Mutating a minibinder against a bacterial tail fiber protein

The starting design is an 87-residue minibinder that sets five strands against a surface made mostly of loops on its target, a tail fiber protein from bacteria.

Target sequence: MSEPFIGQIILFGGNFAIRNFAQCDGQLLPISQNTALFSILGTMYGGDGRTTFALPDLRGRSPLHYGTGPGLPNYALGQRGGGGAVAAATEPDAPRLPNYLALNYQIALMGIFPSRN

Starting binder sequence: MEFERMENNGKIVILAKVEDGGYKYTISVEFRPGDERALILAQAKKDDFMLVYNKRFPVKDEENFDEEAKEEIKKYYEEVKEEVKNQ

Here is the predicted structure of the unmutated complex.
Amino acid sequence: MSEPFIGQIILFGGNFAIRNFAQCDGQLLPISQNTALFSILGTMYGGDGRTTFALPDLRGRSPLHYGTGPGLPNYALGQRGGGGAVAAATEPDAPRLPNYLALNYQIALMGIFPSRN
Amino acid sequence: MEFERMENNGKIVILAKVEDGGYKYTISVEFRPGDERALILAQAKKDDFMLVYNKRFPVKDEENFDEEAKEEIKKYYEEVKEEVKNQ
Repeated sequence: MSEPFIGQIILFGGNFAIRNFAQCDGQLLPISQNTALFSILGTMYGGDGRTTFALPDLRGRSPLHYGTGPGLPNYALGQRGGGGAVAAATEPDAPRLPNYLALNYQIALMGIFPSRN
Repeated sequence: MEFERMENNGKIVILAKVEDGGYKYTISVEFRPGDERALILAQAKKDDFMLVYNKRFPVKDEENFDEEAKEEIKKYYEEVKEEVKNQ
């Protein structure tokens, strides 16, 4: 099995975190044990940037590519939005969720450090 | 076991670091006041790999949260040590 890039997000069919990964549940991690991942994520998903930073929280959310596509709004990296999951659960006339299958999103804490171009 | 306490964007974080058996453990609790449960997470790092464990526990008394969290950290560290040993 090839090593992942640190910060790589994968889908996993099981119900546990695999070695070198954590589930994307928005948890705070200490910077001191995760300096490489912190250098890639910073605090874009949360944390104080002094002792902690946060992982992405993909529970009940679909990923969306960030930036500004032609004729589309701008989406900032780390931005959270929409109301699909909450709206579908609480309002009878709200747009329903598309058909979905929940999978286990995980992010690599250890691996190959990704180089910038 | 030495504990650090910090607050981050409305969450209380309490953590401890312990070295044992070649592993560096970091066990942390995060809690947003008003929630029913807190998250406890343990990282066990050795050489080039890391194991991550987590669970939630109900907060019994928010006014005594810091002491409750420290006790949960001590318990979870022992549980995780056994898990790491049994891989």

The binder's first strand lies by target G47, D48 and T51, and its middle strands cover the target stretch from Q27 to N34. Its fifth strand meets target R19, N20, L109 and M110. All structures and binding changes here are computed predictions, and none was observed in an experiment. Each round makes one binder mutation in the incumbent, the best design so far, and is judged against it.

Round 1. What does F49E do on the fifth strand?

Prediction: Modelled affinity holds about level. The phenylalanine rests against target R19, and glutamate keeps that contact while adding a salt bridge. Binder Q87 also gains a hydrogen bond to the same arginine. The charge pairing may simply replace what the ring provided. The starting design remains the incumbent.

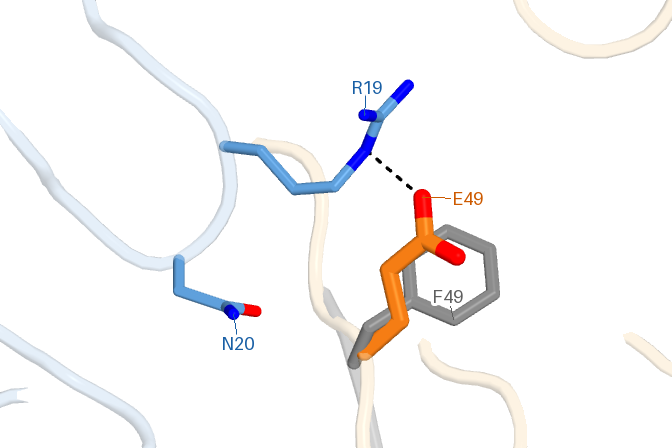
F49E is shown with the old side chain in gray, the new one in orange, and target R19 and N20 in blue. Only one of the repeated predictions is pictured each time, with dashes for its possible hydrogen bonds; the discussion ignores those that don't recur across predictions.

Round 2. How does S28L fare on the third strand?

Prediction: Computed affinity rises, and S28L is carried forward. The serine only grazes target L28, while leucine brushes both target L28 and T52. Elsewhere, binder K45 loses contact with target M110. A nonpolar side chain plausibly suits the target's leucine better, though such light contacts explain little.

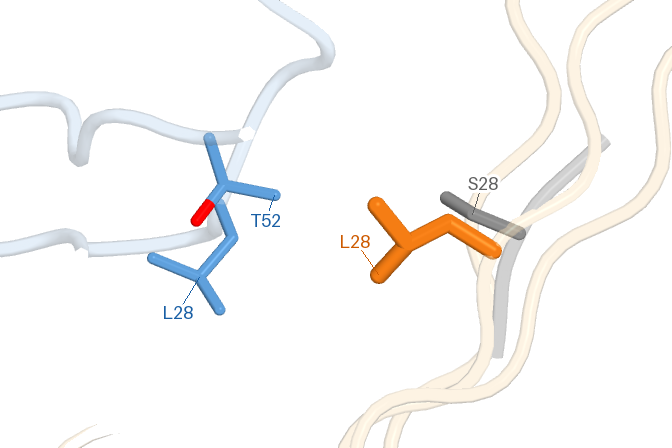
S28L is shown beside target L28 and T52.

Round 3. What follows from V13K on the second strand?

Prediction: Expected affinity falls sharply. The valine lightly touches target L28, but with lysine the binder cannot be placed reliably, so its new contacts are unknown. A long, charged side chain may be hard to accommodate by that nonpolar residue. V13 stays.

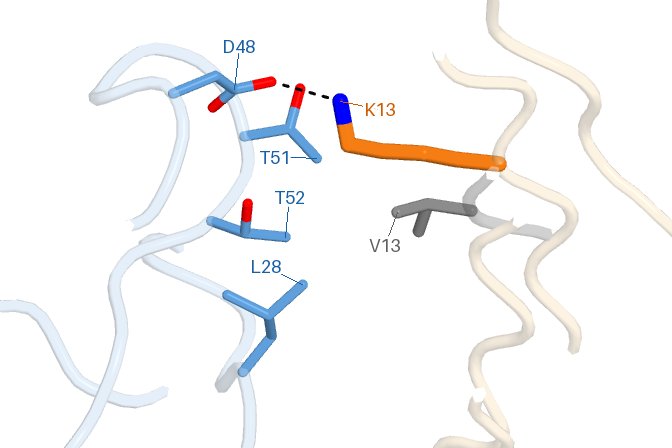
V13K is shown with target L28, D48, T51 and T52.

Round 4. What happens with N54Q on the fifth strand?

Prediction: Modelled affinity rises, making this the incumbent. Asparagine scarcely reaches target Q27, whereas glutamine hydrogen-bonds to both target D25 and Q27. One extra methylene appears to bring the same amide group within bonding range.

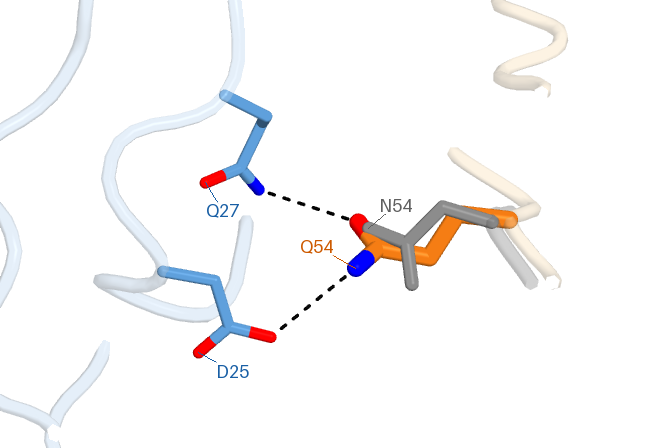
N54Q is shown with target D25 and Q27.

Round 5. What is the effect of T26A on the third strand?

Prediction: There is a rise in computed affinity, and T26A joins S28L and N54Q. Threonine lies against target P30 and hydrogen-bonds to target Q33. Alanine gives up that bond and simply rests on Q33, while binder L15 now meets P30. The smaller side chain probably lets the surfaces fit more closely.

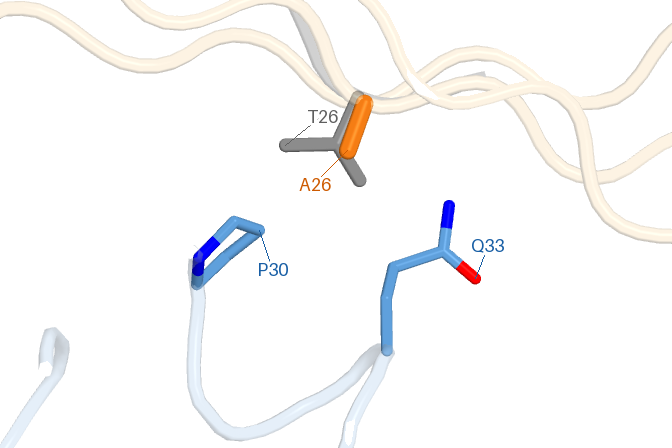
T26A is shown beside target P30 and Q33.

Round 6. How does L51Y fare on the fifth strand?

Prediction: Expected affinity is essentially unchanged, so L51 is kept. Leucine and tyrosine both lean on target R19, and the ring and hydroxyl find no additional partner.

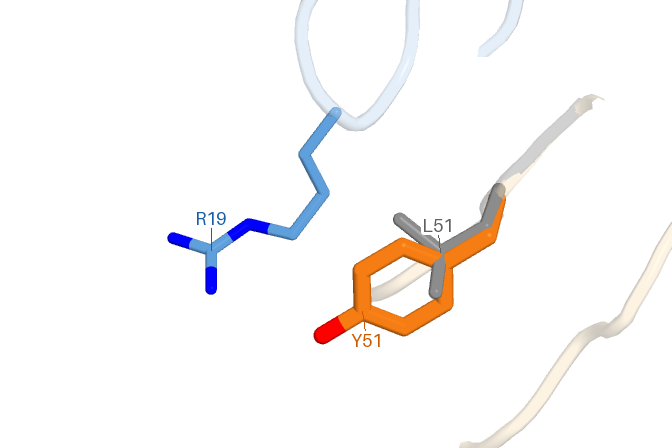
L51Y is shown next to target R19.

Round 7. What does V52D do on the same strand?

Prediction: Modelled affinity falls steeply. Valine sits at the edge of contact with target F21 and L109, and the aspartate variant has no dependable bound arrangement. A likely cause is the cost of taking a carboxylate out of water beside nonpolar residues. The incumbent stands.

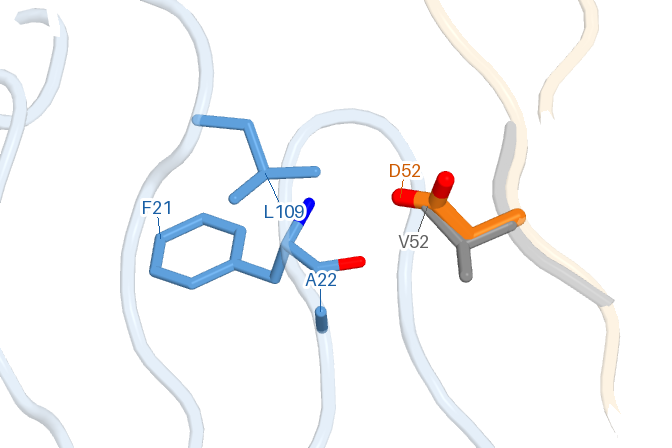
V52D is laid onto the incumbent's pose, with target F21, A22 and L109.

Round 8. What comes of E30F on the third strand?

Prediction: The result is a large fall in computed affinity. Glutamate both touches target L28 and hydrogen-bonds to its backbone. Phenylalanine keeps the touch but cannot make the bond, which suggests that nonpolar contact alone is not enough here. E30 stays.

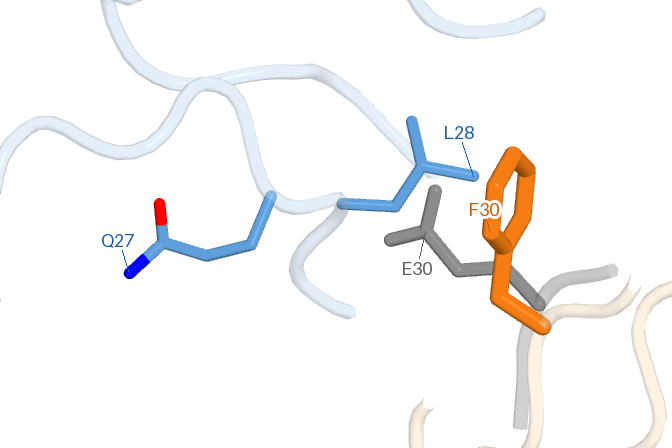
E30F is shown with target Q27 and L28.

Round 9. What happens with L41A on the fourth strand?

Prediction: Expected affinity falls. Leucine fits against target Q27 and L29, while alanine makes no lasting contact with the target. Trimming the side chain probably leaves a gap, and the incumbent keeps L41.

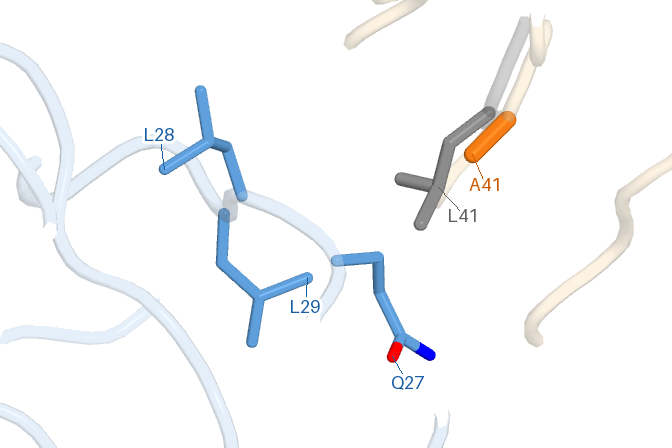
L41A is shown beside target Q27, L28 and L29.

Round 10. How does N8L fare on the first strand?

Prediction: Computed affinity falls a long way, so N8 is retained. Asparagine lies against target G47 and D48, but with leucine no trustworthy placement of the binder emerges. A branched, nonpolar side chain may be a poor match for this acidic loop.

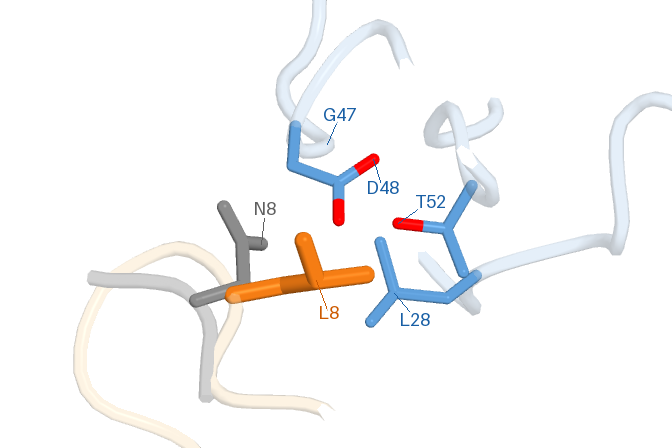
N8L is laid onto the incumbent's pose, with target L28, G47, D48 and T52.

Round 11. What is the effect of L15T on the second strand?

Prediction: Modelled affinity falls. Leucine has rested on target P30 since round 5, and threonine holds no steady contact. Being shorter and more polar, it presumably fails to cover the proline ring. L15 stays.

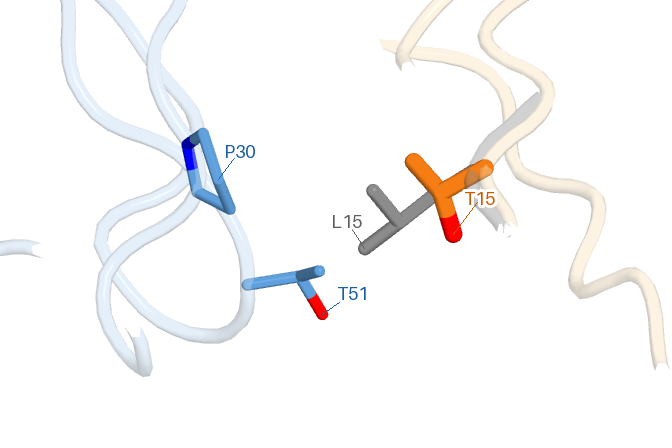
L15T is shown with target P30 and T51.

Round 12. What does M50K do on the fifth strand?

Prediction: Expected affinity falls heavily. Methionine nestles against target L109 and M110, and its backbone hydrogen-bonds to target N20. Lysine keeps all this and adds hydrogen bonds to target N34 and the backbone of target Q33. However, binder K24, A26 and K45 each lose an interaction with Q33. Those losses, and a charge beside nonpolar residues, may outweigh the new bonds. M50 is kept.

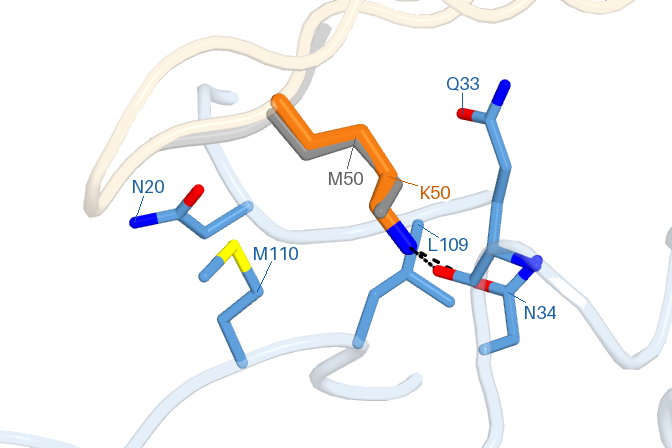
M50K is shown among target N20, Q33, N34, L109 and M110.

Round 13. What follows from L28Y on the binder's third strand?

Prediction: Computed affinity falls sharply. In the incumbent, this leucine sits against target L28. Tyrosine spreads over target L28, L29 and P30 and hydrogen-bonds to the backbone of target L28. Meanwhile, binder M6 loses target T51, and binder E30 loses its close fit against target L28. The ring seems to gain contacts by displacing other parts of the binder, and leucine stays.

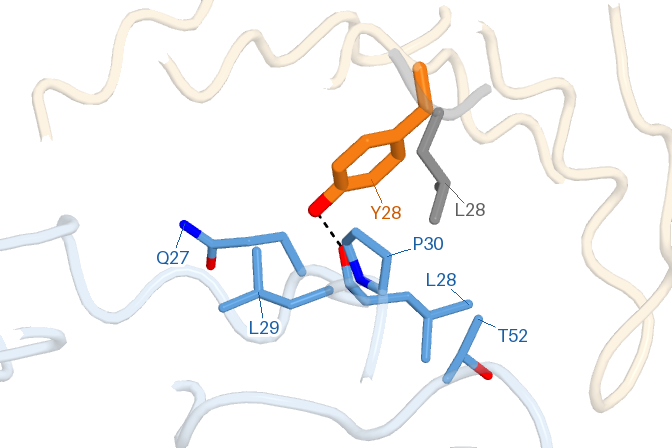
Binder L28Y is shown with target Q27, L28, L29, P30 and T52.

Round 14. How does A26R fare on the same strand?

Prediction: A steep fall in modelled affinity leaves A26 in place. Arginine reaches target P30 as well as target Q33, which alanine already touches, and binder Q43 also picks up P30. Yet binder L28 loses its hold on target L28, and binder K45 its hydrogen bond to the Q33 backbone. Together with round 5, this suggests that space here is tight.

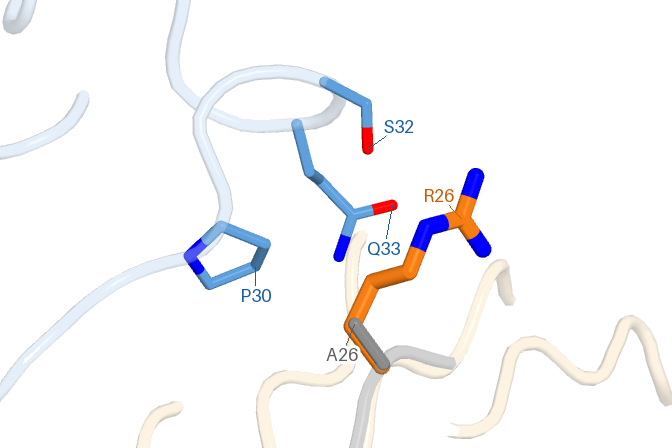
A26R is shown beside target P30, S32 and Q33.

Round 15. What happens with Q43M on the fourth strand?

Prediction: Expected affinity falls greatly. Glutamine's hydrogen bond to target N34 is exchanged for methionine's contact with target P30. The side chains are similar in size, so the missing amide is the likely cause. Q43 stays.

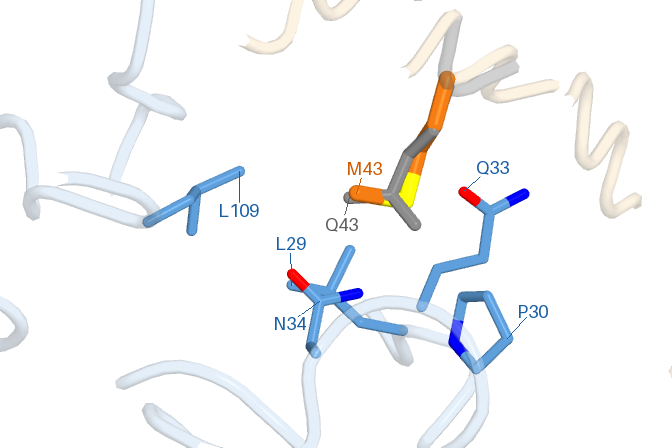
Q43M is shown with target L29, P30, Q33, N34 and L109.

Round 16. What comes of N8S on the first strand?

Prediction: Computed affinity hardly moves, and the incumbent keeps N8. Serine only skims target G47 and D48, where asparagine makes fuller contact. Set beside N8L, this implies that staying compact and polar matters more than the contact itself.

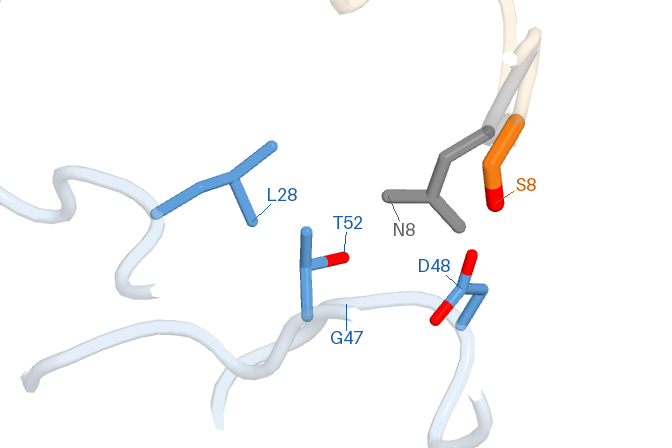
N8S is shown with target L28, G47, D48 and T52.

Round 17. What does Q54R do on the fifth strand?

Prediction: Modelled affinity falls. Arginine forms a salt bridge with target D25, replacing glutamine's hydrogen bonds to target D25 and Q27. As in round 4, engaging both partners seems to be what counts. Q54 is retained.

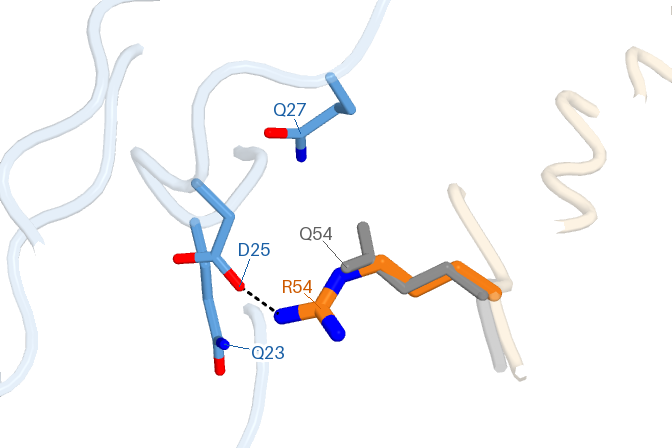
Q54R is shown beside target Q23, D25 and Q27.

Round 18. What is the effect of Q43H on the fourth strand?

Prediction: Expected affinity falls far below the incumbent's, so Q43 stays. Histidine preserves the hydrogen bond to target N34, adds one to target Q33 and presses against both. These contacts do not explain the loss.

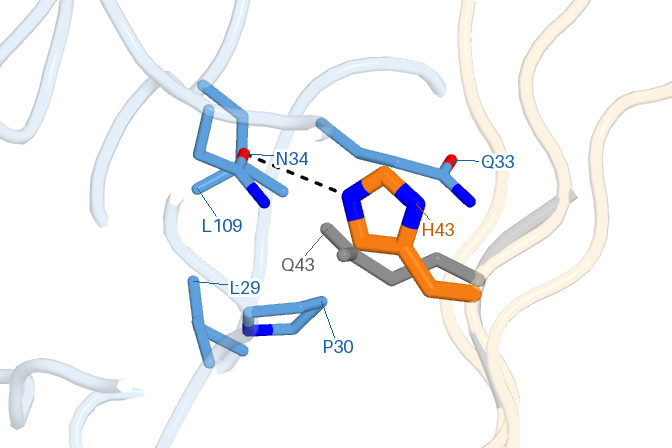
Q43H is shown with target L29, P30, Q33, N34 and L109.

Round 19. How does E30D fare on the third strand?

Prediction: Computed affinity falls. Aspartate has glutamate's charge, but it loses the hydrogen bond to the backbone of target L28 and only just reaches that residue. It is probably one methylene too short, and E30 is kept.

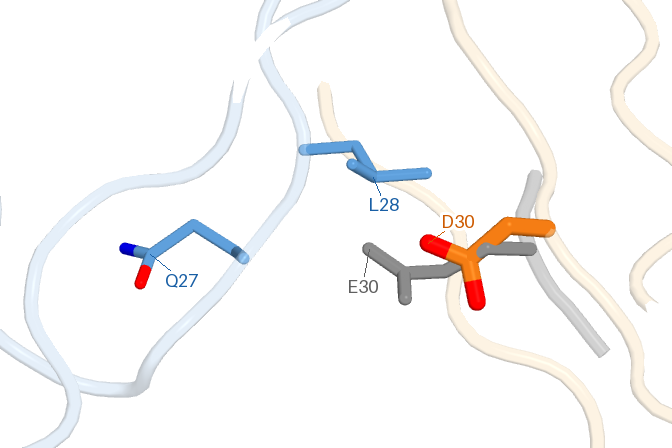
E30D is shown next to target Q27 and L28.

The best design overall is S28L+N54Q+T26A. Its predicted affinity is far above that of the start, and its interface is modelled with confidence.

Final binder sequence: MEFERMENNGKIVILAKVEDGGYKYAILVEFRPGDERALILAQAKKDDFMLVYQKRFPVKDEENFDEEAKEEIKKYYEEVKEEVKNQ

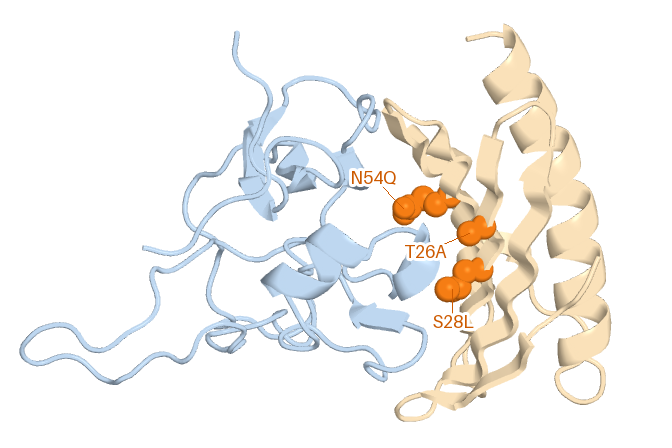
The final complex is shown with the target in pale blue, the binder in pale orange, and the side chains of T26A, S28L and N54Q as orange spheres.

Against this target, the predictions favor medium-sized nonpolar side chains over its nonpolar patches: binder L28, L41 and L15 over target L28, L29 and P30 respectively, and binder M50 against target L109 and M110. Binder position 26 does best with a side chain as small as alanine. Around these, they favor polar groups with suitable reach: binder E30 to the backbone of target L28, binder Q43 to target N34, and binder Q54 to target D25 and Q27. The binder tolerates glutamate at 49, tyrosine at 51 and serine at 8, without predicted gain.

The predictions argue against charge at binder positions 13, 50 and 52, even though the valines at 13 and 52 hardly meet the target. They also disfavor arginine at 26 or 54, aromatic rings at 28 or 30, leucine at 8, methionine or histidine at 43, and shorter side chains at 15, 30 and 41. Overall, they favor a side chain that fits alongside its neighbors over one that merely makes more contacts of its own.